A binder for this site on the DUF7832 domain-containing protein from Enterobacterales has to cover aromatic and aliphatic side chains while accommodating charges of both signs around them. Every binding effect here is inferred from computed models of the complex, with neither structures nor outcomes measured.

Target: MSYDKAKYHFESVQKEGLDMIQAYVHSGFYLGWLIDNDLLDEEFADDCDEDIALFKRREITAPRLFQRLDGVLSEQDISEQGNAFTQSYFDFDTGSYLEDYQTYLVKDLPGVFHVKDSWENYHIAAEFISERYRRWLSRQANVISSDV

Starting 78-residue binder: QPPSARERLRLRALRARLERVKDRLFEEYREKGGRIDLEFFRLVYRFGHKLDENPGDPEEQERAIEEFIAEFEALAAQ

The binder's first helix lies along target E11, K15 and E16. Its second sets F41 among target H9, H26, F92, L98, V112 and F113, and Y45, H49 and D52 against target Y8. Each round modifies the incumbent, the best design so far.

Round 1 changes V to H at position 44 and D to V at position 52, and computed binding goes down. Position 44 only grazes the target either way. D52 forms salt bridges with target K5 and K7 and hydrogen-bonds to Y8; valine does neither, the likelier cause.

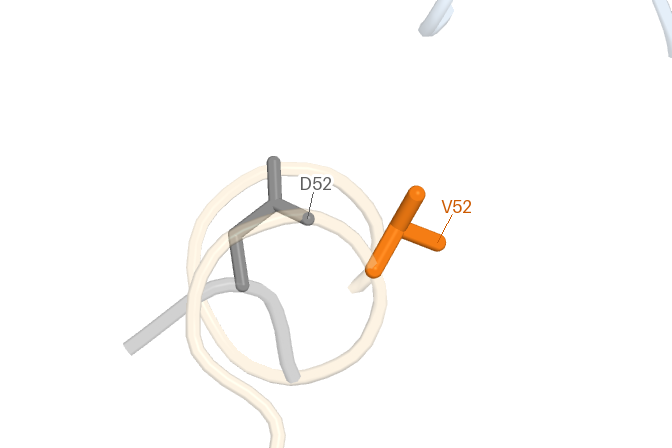
D to V at position 52, old binder overlaid on the new pose, with old side chains gray, new ones orange and target residues blue (none close enough here). Each close-up shows one of several predicted models, with close polar atoms joined by dashes; the text counts only contacts that most of the models share.

Round 2 tries R to Q at position 30, R to F at 42, G to I at 48 and H to L at 49. Computed binding falls sharply. The pose shifts: F42 gives up arginine's salt bridge to target E99 and enters the pocket, where binder F41 loses target H9, H26 and F92. The two rings may be competing.

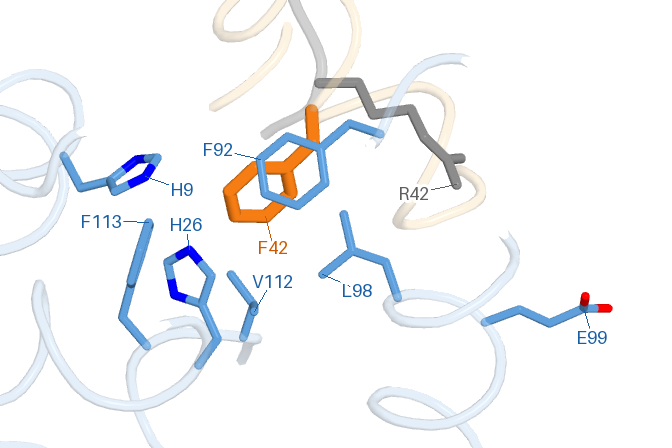
R to F at position 42, with target H9, H26, F92, L98, E99, V112 and F113.

Round 3, F to I at position 26 with D to A at 37, is expected to give a stronger binder. Isoleucine keeps the packing on target K15 and E16. Alanine sacrifices a hydrogen bond to the target's V112 backbone but removes a negative charge near E16, plausibly relieving repulsion. Both changes are kept.

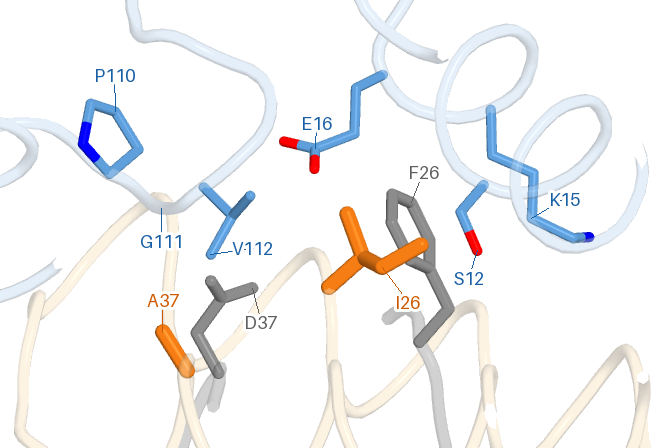
F to I at position 26 and D to A at 37, with target K15, E16 and V112.

Round 4 combines Y to A at position 29, L to Q at 38, V to S at 44 and D to E at 52. Computed binding drops steeply, and no reliable pose emerges. Making L38 polar where it meets target L98, or lengthening the well-connected D52, could be responsible.

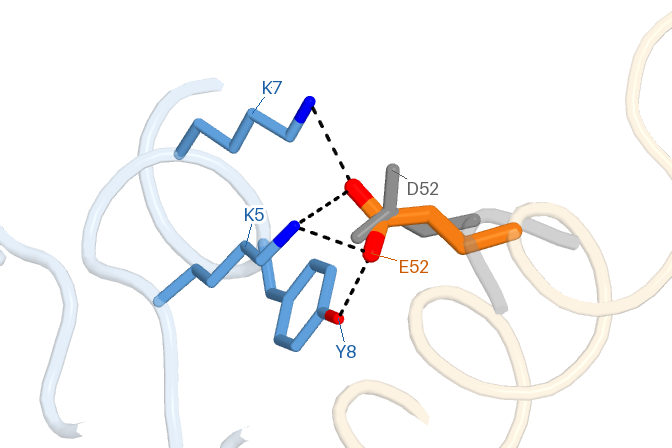
D to E at position 52, with target K5, K7 and Y8.

Round 5 changes A to Y at position 37 and D to A at 52, and the result is expected to be a much weaker binder. Tyrosine gains contact with target G111 and V112, but alanine abandons both lysine salt bridges, and binder H49 loses its hydrogen bond to target S2. Suspicion again falls on losing the aspartate.

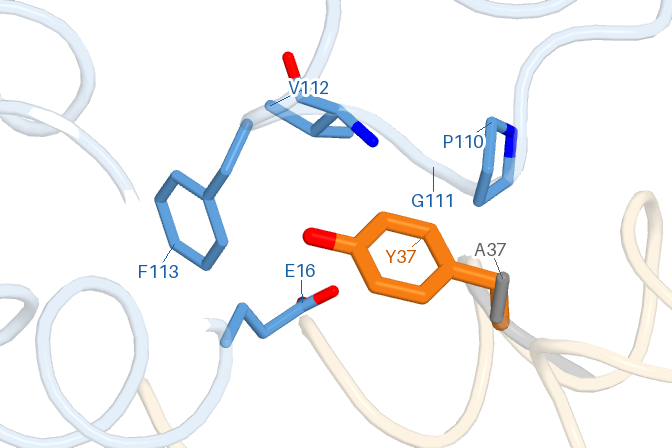
A to Y at position 37, with target P110, G111, V112 and F113.

In round 6, R to K at position 42 and R to Q at 63 leave computed binding about level. Lysine preserves the salt bridge to target E99, suggesting that the charge matters more than arginine's hydrogen bond to the target's F92 backbone. Position 63 makes no lasting contact. Neither change is kept.

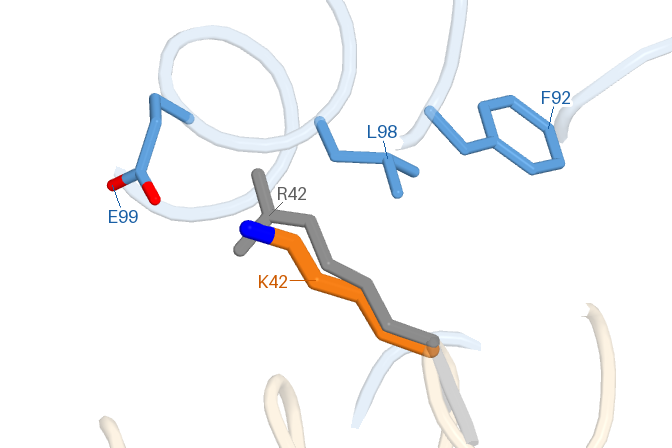
R to K at position 42, with target F92, L98 and E99.

Round 7 brings E to V at position 19, I to M at 26, Y to D at 29 and L to K at 38. Computed binding goes far down, leaving no trustworthy pose. Possible causes include an acid replacing the tyrosine that hydrogen-bonds to target E16, and a charge facing target L98.

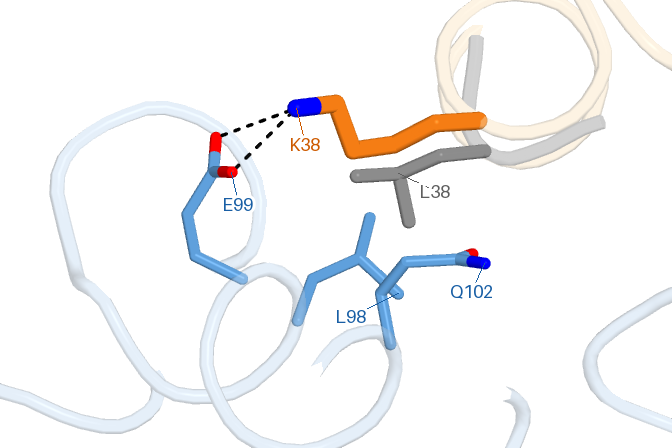
L to K at position 38, with target L98, E99 and Q102.

With H to W at position 49 and D to Y at 52, round 8 is expected to yield a far weaker binder. The model cannot place it convincingly. Two large rings may crowd target Y8, and tyrosine offers no charge to target K5 and K7.

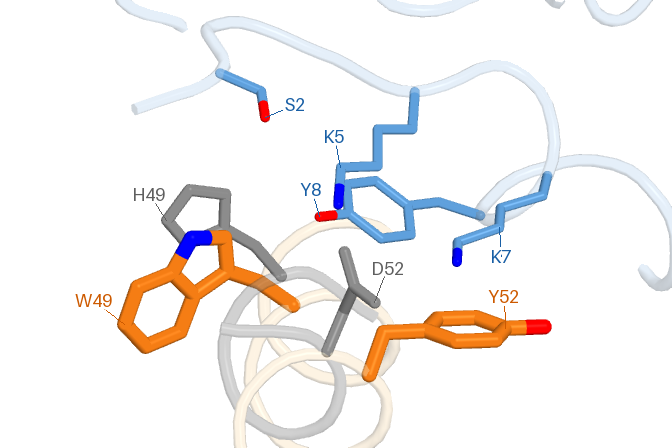
H to W at position 49 and D to Y at 52, with target S2, K5, K7 and Y8.

Round 9 changes E to Q at position 19 and R to Y at 42, and computed binding declines. Q19 trades a salt bridge with target K15 for a hydrogen bond to E11. Y42 rests against target F92 and L98 but cannot pair with E99. Binder R35 takes up that pairing, while R46 loses target D93, so a net loss of salt bridges may explain the result.

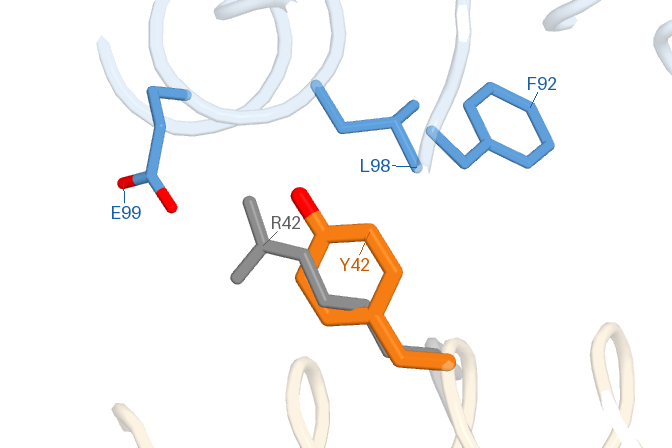
R to Y at position 42, with target F92, L98 and E99.

Round 10, I to T at position 26 plus R to F at 46, is expected to make a weaker binder. The smaller threonine hardly reaches target K15, and phenylalanine meets target D93 without a complementary charge. Either could be costly.

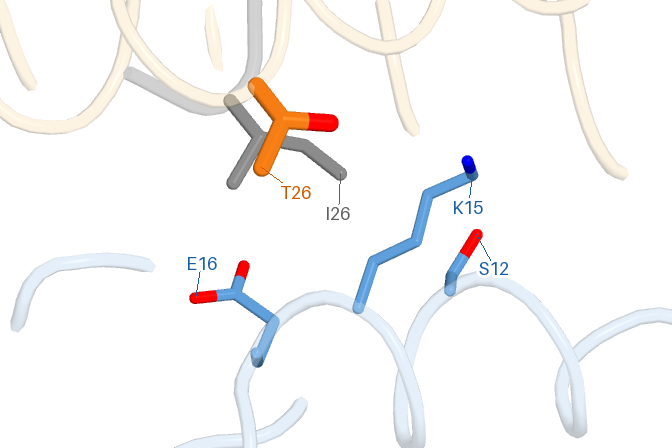
I to T at position 26, with target S12, K15 and E16.

Round 11 changes K to H at position 22 and H to K at 49, and computed binding goes up. H22 exchanges a salt bridge with target E11 for packing across E11, S12 and K15, plus a hydrogen bond to S12. K49 stays on target Y8 but drops the hydrogen bond to S2. The broader fit at 22 is the likelier benefit, and both changes join the incumbent.

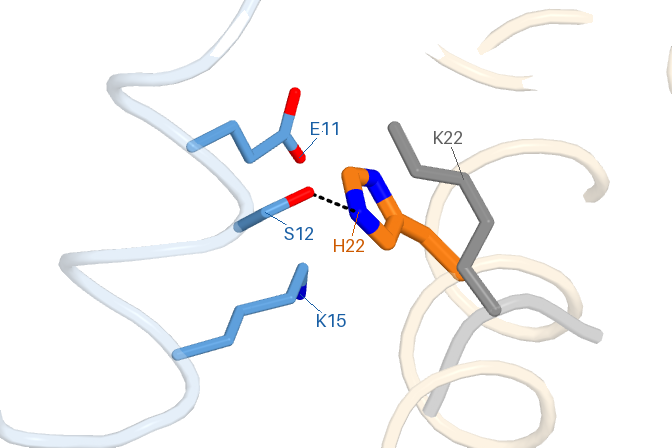
K to H at position 22, with target E11, S12 and K15.

In round 12, F to R at position 41 and R to E at 46 send computed binding far down, with no dependable pose. Arginine would bring charge into a largely nonpolar pocket, and glutamate would face the like-charged target D93.

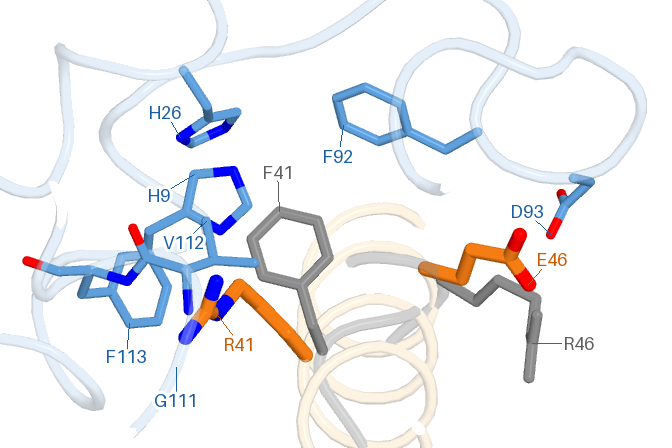
F to R at position 41 and R to E at 46, overlaid on the earlier pose, with target F92, D93 and F113.

Round 13 pairs L to P at position 38 with F to Y at 41, and is expected to produce a much weaker binder. P38 touches target Q102 instead of L98 and E99. Y41 hydrogen-bonds to the target's V112 backbone but loses H9, H26, F92 and L98. The hydroxyl may keep the ring from seating, or proline may distort the helix.

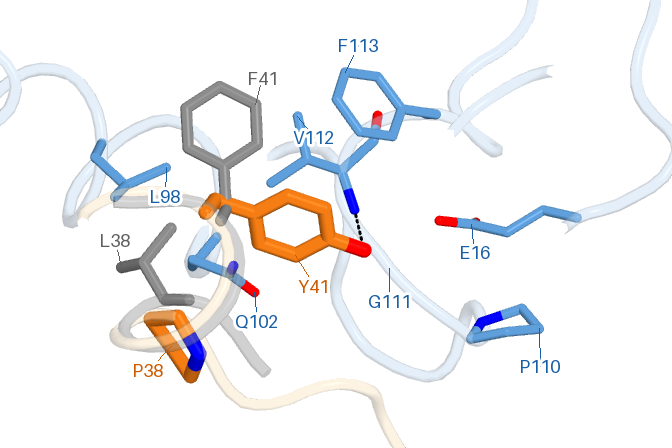
L to P at position 38 and F to Y at 41, with target L98, Q102, V112 and F113.

Round 14 makes the changes Y to A at position 29, G to P at 34, R to D at 35 and G to H at 48. Computed binding rises. P34, at the start of the second helix where proline fits readily, packs against target Q102 and makes a backbone hydrogen bond to it. H48 covers target Y8, and binder K49 reaches the target's S2 backbone. These gains apparently outweigh R35's lost salt bridge to target E99 and Y29's marginal contacts. All four carry forward, with individual credit unresolved.

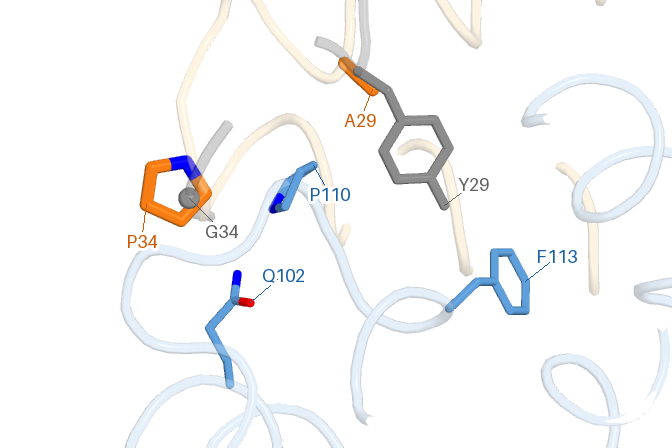
Y to A at position 29 and G to P at 34, with target Q102, P110 and F113.

Round 15 tries I to H at position 26 and K to Q at 49, and computed binding goes down. The histidine adds a hydrogen bond to target E16, but Q49 only brushes target S2 and Y8, and binder E19 loses its salt bridge to target K15. Those losses seem to dominate.

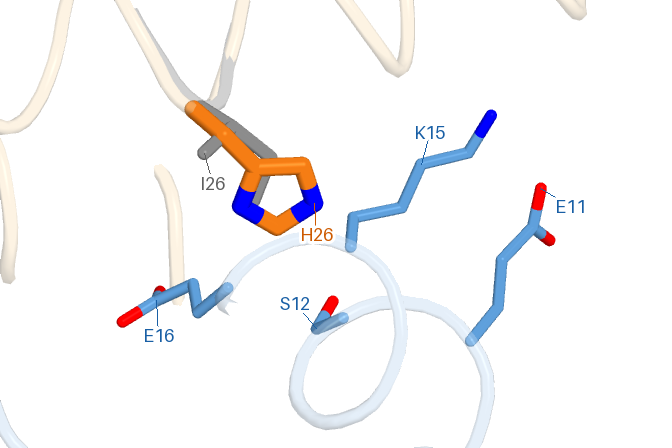
I to H at position 26, with target E11, S12, K15 and E16.

Round 16 changes R to K at position 30, L to E at 38, F to G at 41 and R to Y at 42. This is expected to be a far weaker binder, and it finds no credible pose. Glycine would empty the pocket, while E38 would put an acid beside target E99 just as R42's compensating charge disappears.

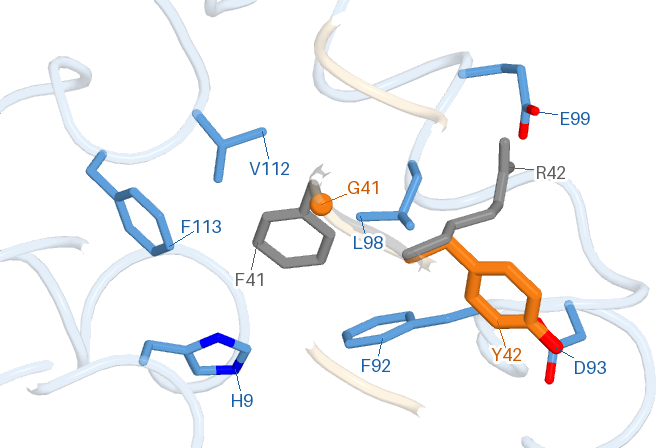
F to G at position 41 and R to Y at 42, overlaid on the earlier pose, with target F92, L98, E99 and F113.

In round 17, L to I at position 11 and E to A at 27 leave computed binding essentially unchanged. Neither position has a persistent target contact, and the incumbent stays.

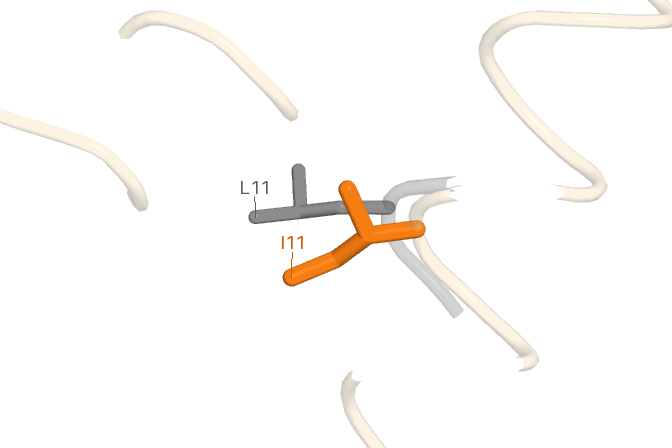
L to I at position 11, with no target residue near enough to draw.

The best design comes from round 14 and includes the changes from rounds 3 and 11. It is expected to be a much stronger binder than the start, with a confidently modelled interface.

Final binder: QPPSARERLRLRALRARLERVHDRLIEEAREKGPDIALEFFRLVYRFHKKLDENPGDPEEQERAIEEFIAEFEALAAQ

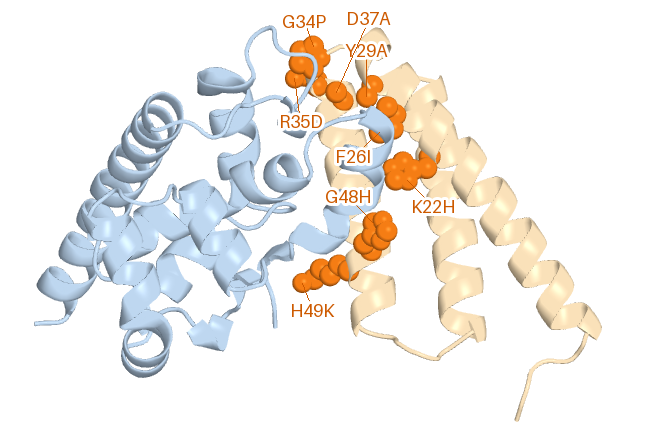
The final complex, target pale blue and binder pale orange, with side chains that differ from the start as orange spheres.

Since every round bundles changes, single-position preferences remain inferences. The predictions favor a nonpolar core, with binder F41 in the pocket and L38 against target L98. Around it they favor matched charges: a base at 42 for target E99, R46 for target D93, and D52 for target K5 and K7. Binder Y45, H48 and K49 cover target Y8, and P34 meets target Q102. On the first helix, H22 and I26 pack along target S12 and K15, while E19 and D23 pair with target K15 and R30 with target E16.

The predictions disfavor polar or absent side chains at 38 and 41, aromatics at 42, replacing D52, and probably an acid at 37. An extra hydrogen bond is a poor bet when it comes with lost packing or salt bridges.